# A helical minibinder against a Streptomyces DHHA1 domain-containing protein

The starting design was a 74-residue helical minibinder that laid its first and third helices against a DHHA1 domain-containing protein from Streptomyces. All structures and outcomes described here were computed, and none was measured in an assay.

Target sequence: LQAAAGLAESAKDIKGVADVTGQVPDGTTADDQRKLVLDVRGRNQGGRAAVVALFSGVNGKPLTVIATNEAARERGLMAGELVRTAAKSLGGGGGGKPDVAQGGGQNPAAVGEAVVAVERLVADTAK

Starting binder sequence: SEEDKKEMVEIFEGQIKELEKGKEETEHEELKKKIEEAKKRIEELVKIGNFDEAHEELMDIGIEDFNIEQEANQ

Predicted complex (target, then binder):
């Protein structure tokens, strides 16, 4: 999809990790958001460690789904840890698998803080 | 698809595991009870494939856990 390609192209480099952060339309189900997150992750070329974090709203509450690839996990970047740090900023919780996890909270205005928290954890972990 | 359902179940199992850790770590007895009740409802919803309701229950208990723990840290 065009949205997935554009998100992949927007990746930031954080200490050698491709970090993609984006928002998807409100009302996107967790399953559909998971599929998009995995699509974006799969577009990372060159074998670089990748973290993909997508944010949306469901019933006025923020939802996030985060995925990592194998190279990222080899450096200690686990999707569950990343989701928990994002969800703390959002005023809630989360969990999942090391490669894909989901979470959310109560404060839709805190998505920017959640993005920063994820980026900081990536930078701190990638050392 | 059957593979998509399996992956969703595994994600929910990870979220339930985090709920169990929170239950074991909190000293707030009423919160422990709420987590155990929510976990039971979530496990049932996941078994029948009602992932939308399972997600909403996880969101609700996660928010309540956060709010109570935030108050305890003041």
């Amino acid at each position: 999809l065009q949205a997935a390609a554009g998100l992949a192209e927007s990746a930031k480099d954080i200490k050698g990790v491709a970090d993609v952060t984006g928002q998807v339309p409100d009302g996107t189900t967790a399953d559909d958001q998971r599929k998009l997150v995995l699509d974006v992750r799969g577009r990372n070329q060159g074998g670089r460690a990748a973290v993909v974090a997508l944010f949306s709203g469901v019933n006025g509450k923020p939802l996030t789904v985060i995925a990592t690839n194998e190279a990222a996990r080899e450096r200690g970047l686990m999707a569950g840890e990343l989701v928990r740090t994002a969800a703390k900023s959002l005023g809630g919780g989360g969990g999942g698998k090391p490669d894909v996890a989901q979470g959310g909270g109560q404060n839709p205005a805190a998505v920017g803080e959640a993005v920063v928290a994820v980026e900081r954890l990536v930078a701190d972990t990638a050392k | 698809s059957e593979e998509d359902k399996k992956e969703m179940v595994e994600i929910f199992e990870g979220q339930i595991k985090e709920l169990e850790k929170g239950k074991e770590e909190t000293e707030h007895e009423e919160l422990k009870k709420k987590i155990e009740e929510a976990k039971k409802r979530i496990e049932e919803l996941v078994k029948i494939g009602n992932f939308d309701e399972a997600h909403e229950e996880l969101m609700d208990i996660g928010i309540e856990d956060f709010n109570i723990e935030q108050e305890a840290n003041q």

The target presented a glycine-rich stretch, Gly91 to Gly96, and a strand running from Val100 to Gly104, bordered by mostly basic side chains. Binder helix 1 made salt bridges to the target's Arg34, Lys35, Arg84 and Lys97, and set its Ile11 against the target's Lys97, Val100 and Gln102. Helix 3 covered the target's Lys61, Gly91 and Gly104 to Gln106. Each variant was built on the incumbent, the best design up to that point, and compared with it.

## The flanks of the two helices

I63A performed about as well in silico as the starting design. The binder's Ile63 had rested on the target's Lys61, Gly105 and Gln106, whereas alanine reached only Gln106. The extra reach of the branched side chain apparently counted for little, and the start remained the incumbent.

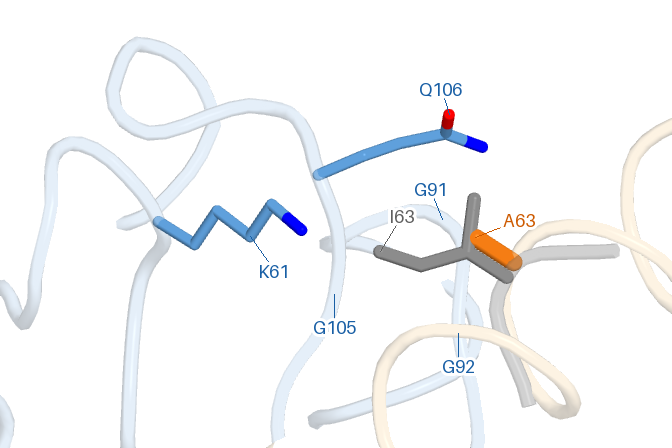
I63A near target Lys61, Gly105 and Gln106, with the old side chain in gray, the new one in orange and target residues in blue. Dashes in these pictures mark polar contacts in a single prediction; the text goes by what most predictions agree on, which may be fewer bonds.

E56N also left the computed standing unchanged. Binder Glu56 had hydrogen-bonded to Asn59 in a target loop, and the shorter asparagine found no lasting partner. That bond seemed dispensable, perhaps because water can satisfy such polar groups equally well.

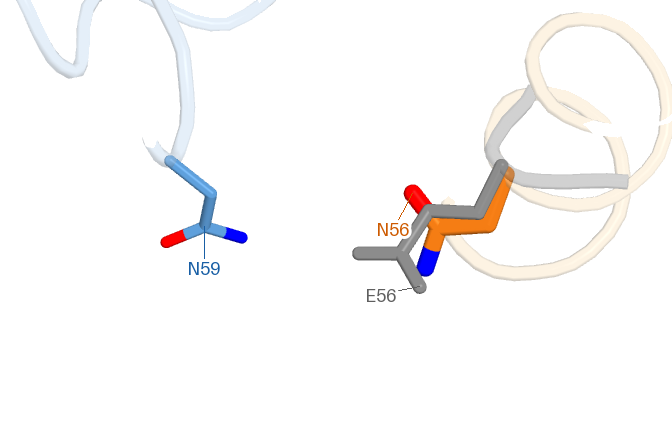
E56N beside target Asn59.

With E18R, the design neither outperformed nor underperformed in silico. The helix 1 glutamate had formed a salt bridge with target Arg84; arginine still lay against that residue, but now brought like charges together. Tolerance of a full charge reversal suggested that this pair contributed little.

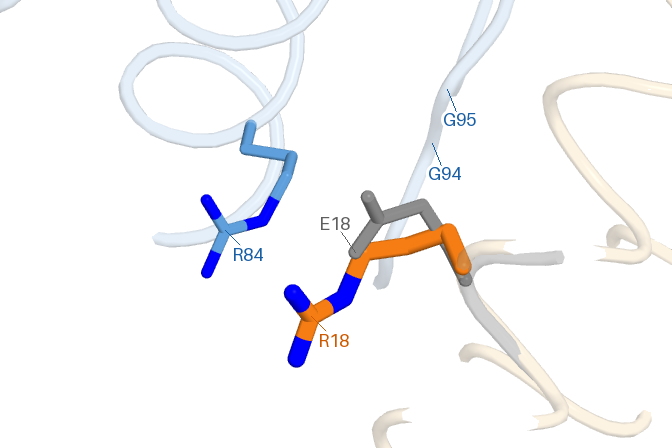
E18R with target Arg84, Gly94 and Gly95.

## The inner faces and their borders

M8D+G14E underperformed by a wide margin in silico, and no reliable binding arrangement emerged. Binder Met8 had leaned on target Asp31, while binder Gly14 only grazed target Gly95 and Gly96. Aspartate may have been repelled by Asp31, or glutamate may have lacked room beside the target backbone; the pair did not distinguish these possibilities.

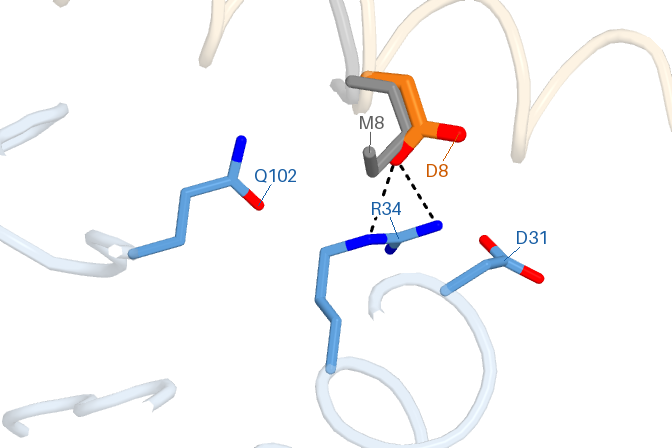
The M8D substitution of this pair, with target Asp31, Arg34 and Gln102.

F66H came out level with the incumbent in silico. Phe66, on helix 3, had covered target Lys88 and Gly91, and histidine settled against Gly91 and Gly92 instead. A smaller, more polar ring appeared to serve equally well over these glycines.

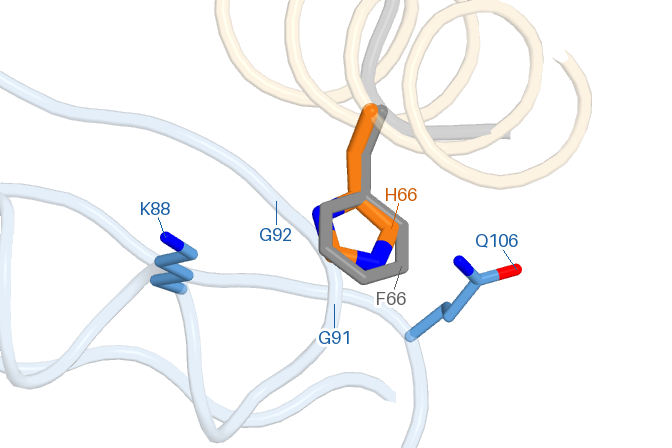
F66H among target Lys88, Gly91, Gly92 and Gln106.

I11S+M59W severely underperformed in silico, leaving the binder without a dependable docked position. Serine removed the hydrocarbon that Ile11 had laid on target Lys97, Val100 and Gln102. Tryptophan put a large, rigid ring where the binder's flexible Met59 had met target Lys61 and Gly104. Lost packing, crowding or both could have been responsible.

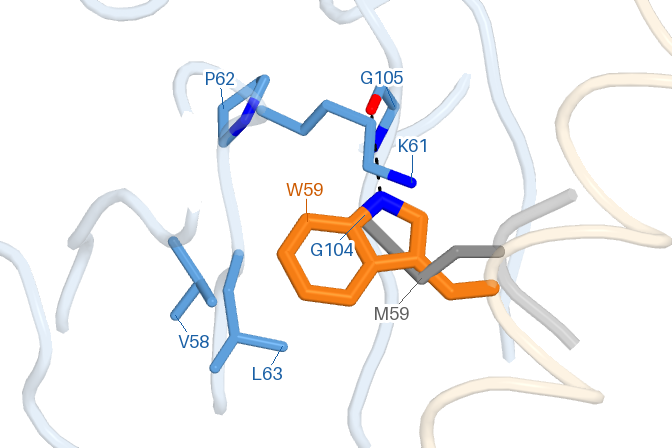
The M59W substitution of this pair, with target Val58, Lys61, Leu63 and Gly104.

E7R+E10D underperformed in silico. Binder Glu7 had bridged target Arg34 and Lys97; arginine gave up both interactions and lay against target Leu38. Binder Asp10 kept the salt bridge to Lys97 but lacked glutamate's packing against it. Contacts shifted elsewhere too, with binder Asp4 losing Arg34 and binder Ile11 losing Lys97. A positive charge among basic residues was a plausible cause, though it was not tested alone.

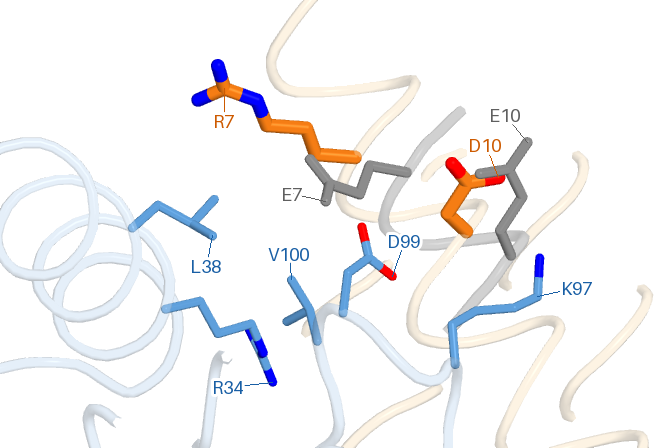
E7R+E10D with target Arg34, Leu38 and Lys97.

M8Q+G62F outperformed the starting design in silico and became the incumbent. Binder Gln8 only brushed target Asp31 and Arg34, giving up methionine's packing on Asp31. On helix 3, Gly62 had scarcely reached the target, whereas phenylalanine lay on target Gly93 and Gly94; nearby, binder Met59 traded target Lys61 for Gly103. Glycines leave backbone exposed for a ring to cover, and replacing a binder glycine can steady a helix, but neither substitution could be credited separately.

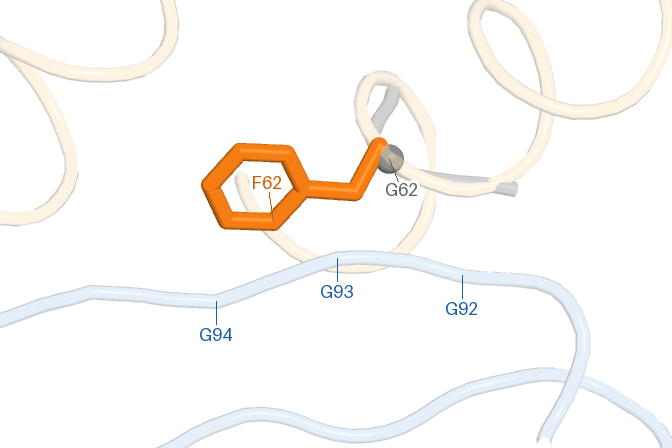
The G62F substitution of this pair, with target Gly92, Gly93 and Gly94.

## Helix 1 along the glycine-rich stretch

I11F fell far behind the new incumbent in silico. Of the target residues that isoleucine had touched, phenylalanine kept only Gln102, losing Lys97 and Val100. Binder Glu7 also lost its salt bridge to target Lys97. The site seemed to need a particular shape as well as hydrophobicity, with the ring probably disturbing its neighbours.

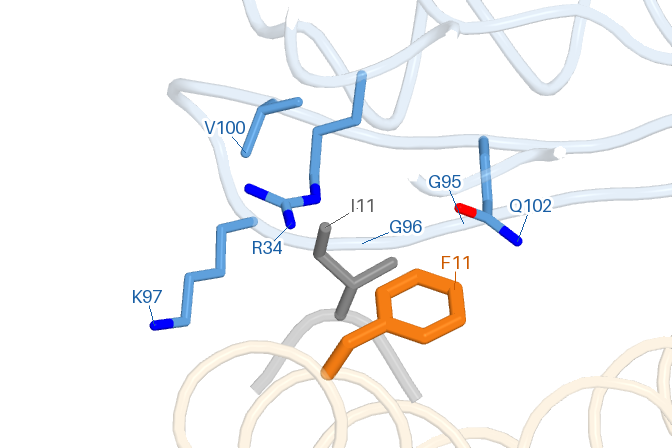
I11F with target Lys97, Val100 and Gln102.

G14S underperformed in silico. Serine pressed on target Gly96, which the binder's glycine had only skimmed, and binder Gln8 gained a hydrogen bond to target Asp31. These added contacts did not explain the loss, although even a small side chain may have hindered the close approach of helix 1.

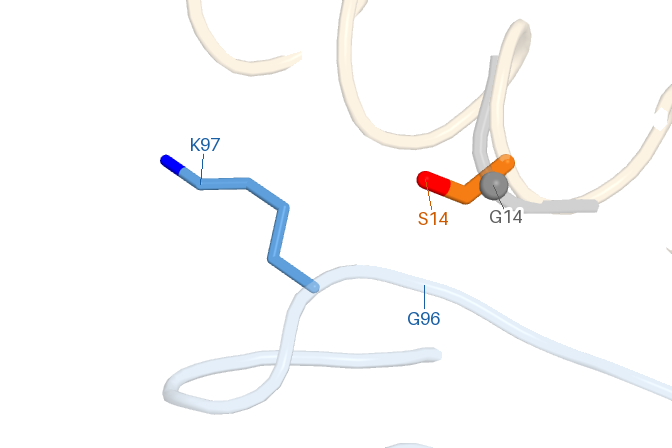
G14S beside target Gly96 and Lys97.

The double substitution Q8Y+F66D likewise underperformed in silico. Tyrosine packed against and hydrogen-bonded to target Asp31 and Arg34, which glutamine had barely reached. Aspartate, replacing the helix 3 ring, stayed on target Gly91 and added a salt bridge to Lys88. The contacts looked richer and gave no account of the result; the cost of stripping water from polar groups was one possibility.

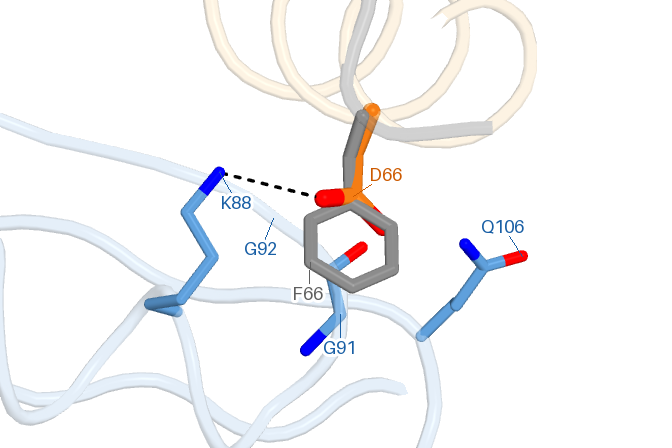
The F66D substitution of this pair, with target Lys88, Gly91 and Gly92.

Q8H+I11T underperformed heavily in silico. Histidine made closer contact with target Asp31 than glutamine had, including a hydrogen bond. Threonine, however, held only target Gln102, losing isoleucine's contacts with Lys97 and Val100, and binder Glu7 came away from Val100 as well.

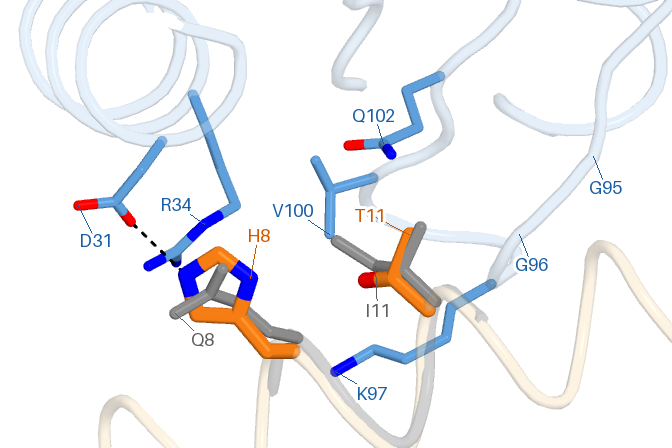
Q8H+I11T with target Asp31, Lys97, Val100 and Gln102.

I11T alone underperformed in silico, though less severely. The same packing on target Lys97 and Val100 disappeared, even as binder Gln8 picked up a hydrogen bond to target Asp31. Threonine is branched like isoleucine but shorter and polar, so it probably left the site underfilled. The comparison also implied that His8 had added to the previous loss.

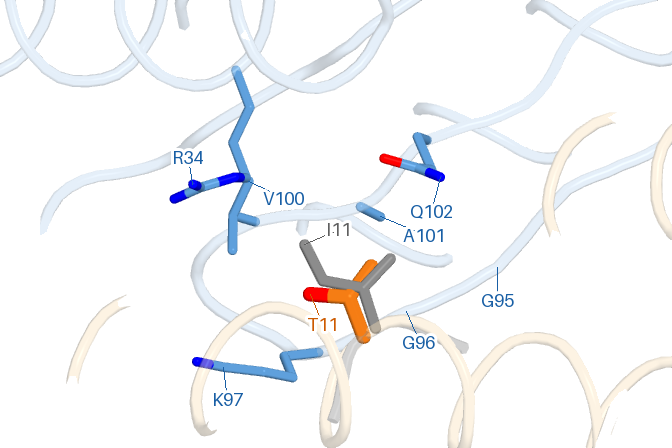
I11T with target Lys97, Val100 and Gln102.

For E7D+Q15Y, the result in silico was a large step down. The shorter Asp7 retained the salt bridge to target Arg34 but lost Lys97 and Val100. Tyr15 kept glutamine's contact with target Gly95 and its hydrogen bond to the Gln102 backbone, and added contacts with Gly96 and the rest of Gln102. Meanwhile binder Glu10 and Ile11 stopped packing on Lys97, and Ile11 left Gln102 for Arg34. Either substitution could have unsettled this cluster.

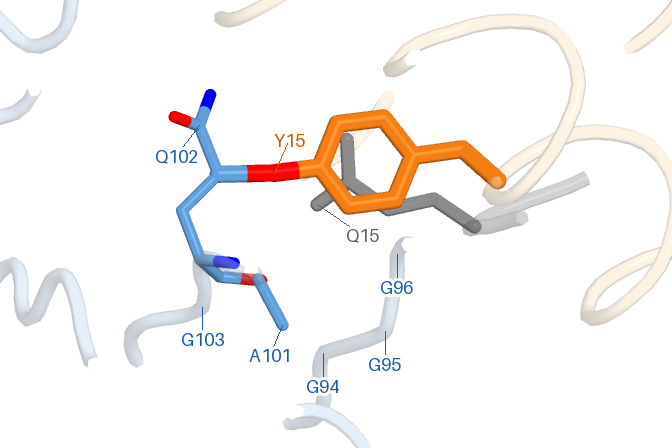
The Q15Y substitution of this pair, with target Gly95, Gly96 and Gln102.

## Target backbone and the neighbouring lysines

F62N matched the incumbent in silico and was not adopted. Asparagine stayed on target Gly93 but lost the ring's contact with Gly94, while binder Met59 shifted from target Gly103 to Gly105. If position 62 had contributed to the earlier gain, having a side chain there probably mattered more than its being aromatic.

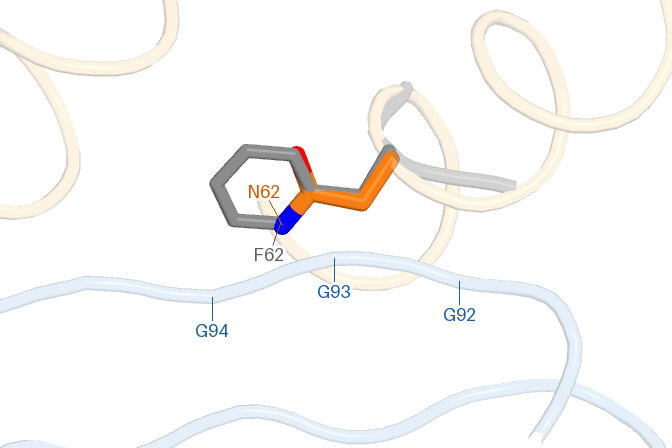
F62N over target Gly92, Gly93 and Gly94.

E10Q made no appreciable difference in silico. Glutamine preserved glutamate's packing on target Lys97 and replaced the salt bridge with a hydrogen bond. A neutral side chain of the same length seemed sufficient at this helix 1 position.

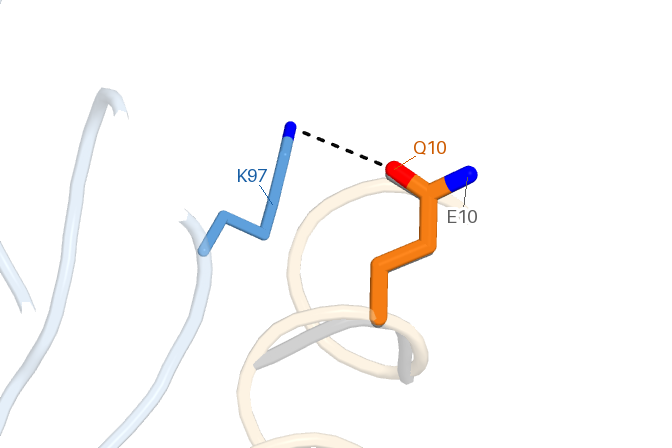
E10Q beside target Lys97.

M59N outperformed the incumbent in silico and took its place. The binder's methionine had lain on target Gly103 and Gly104; asparagine kept Gly104 and hydrogen-bonded to the backbone of Gly105. A short amide plausibly suited this exposed backbone better than a long nonpolar chain. Other changes may have helped, since binder Gln8 engaged target Asp31 and binder Glu56 hydrogen-bonded to the target's own Asn59.

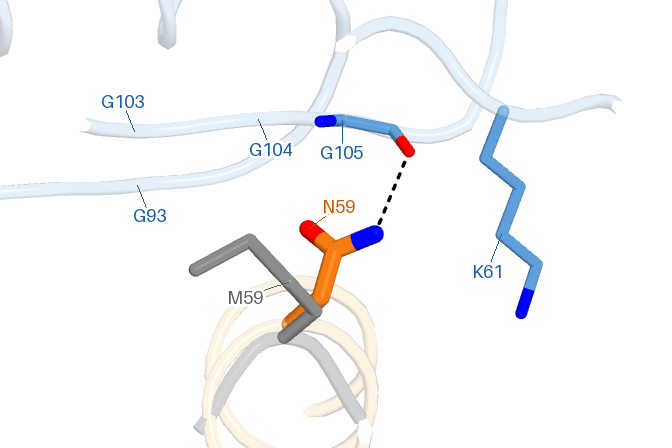
M59N with target Gly103, Gly104 and Gly105.

F66H, tried on this new background, again performed on a par with the incumbent in silico. Histidine remained on target Gly91 and gave up phenylalanine's contact with Lys88, which once more appeared to matter little.

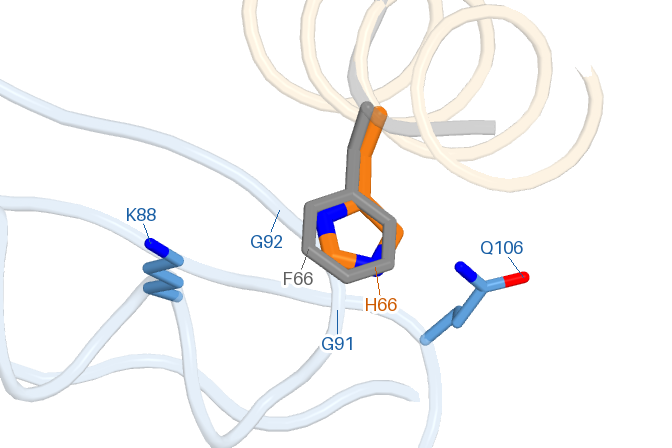
F66H with target Lys88, Gly91 and Gly92.

F66H+Q70K yielded neither gain nor loss in silico. Histidine again kept target Gly91 without Lys88, and neither glutamine nor lysine at binder position 70 made a persistent contact with the target. The incumbent stayed in place.

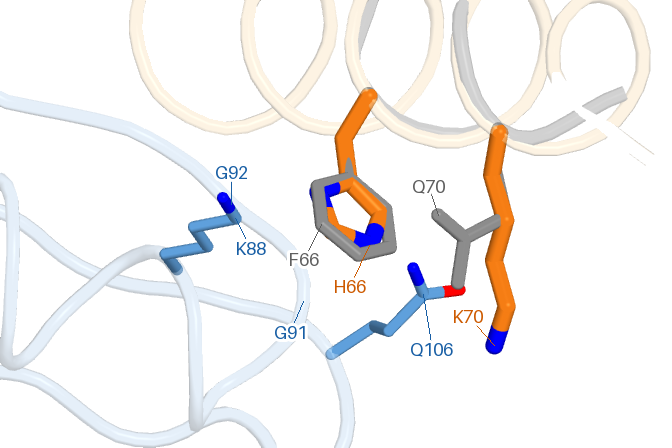
F66H+Q70K with target Lys88, Gly91 and Gln106.

## The complete interface

The best design carried M8Q+M59N+G62F. It far outperformed the start in silico, and its interface was predicted with confidence.

Final binder sequence: SEEDKKEQVEIFEGQIKELEKGKEETEHEELKKKIEEAKKRIEELVKIGNFDEAHEELNDIFIEDFNIEQEANQ

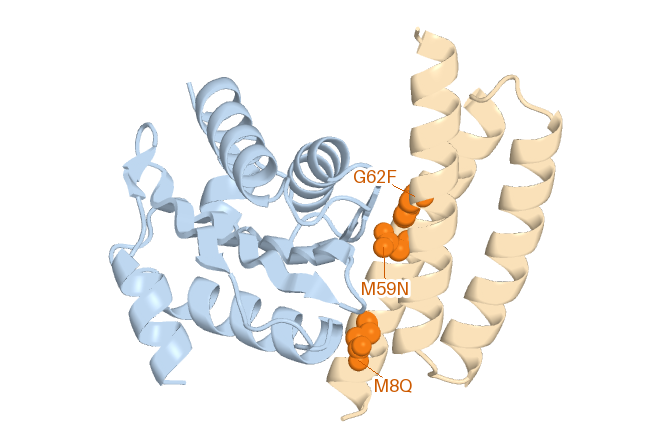
The whole final complex, with the target in pale blue, the binder in pale orange and side chains that differ from the start as orange spheres.

## What the target wants from a binder

The predictions favored a closely fitted helix 1. The clearest requirement was binder Ile11, a medium-sized hydrophobic side chain against target Lys97, Val100 and Gln102; both threonine and phenylalanine did worse. Glycine was preferred at binder position 14, facing target Gly96. Binder Glu7, spanning target Arg34 and Lys97, and binder Gln15, bonded to target Gln102, looked worth keeping, although both were changed only in pairs. Glutamine was the best-supported choice at position 8, beside target Asp31.

On helix 3, the predictions favored side chains that complement exposed target backbone: asparagine at binder position 59 to bond with Gly105, and phenylalanine or asparagine at 62 over Gly93. Either phenylalanine or histidine served at 66, over target Gly91. Binder positions 10, 18, 56, 63 and 70 tolerated the substitutions that left predicted performance level, including removal of the negative charge at 10, 18 and 56.

The changes to avoid, on these predictions, were shrinking or enlarging Ile11, adding a side chain at 14, and disturbing the binder's packing around target Lys97. Extra contacts alone were a poor guide, since several variants gained hydrogen bonds or salt bridges and still underperformed in silico.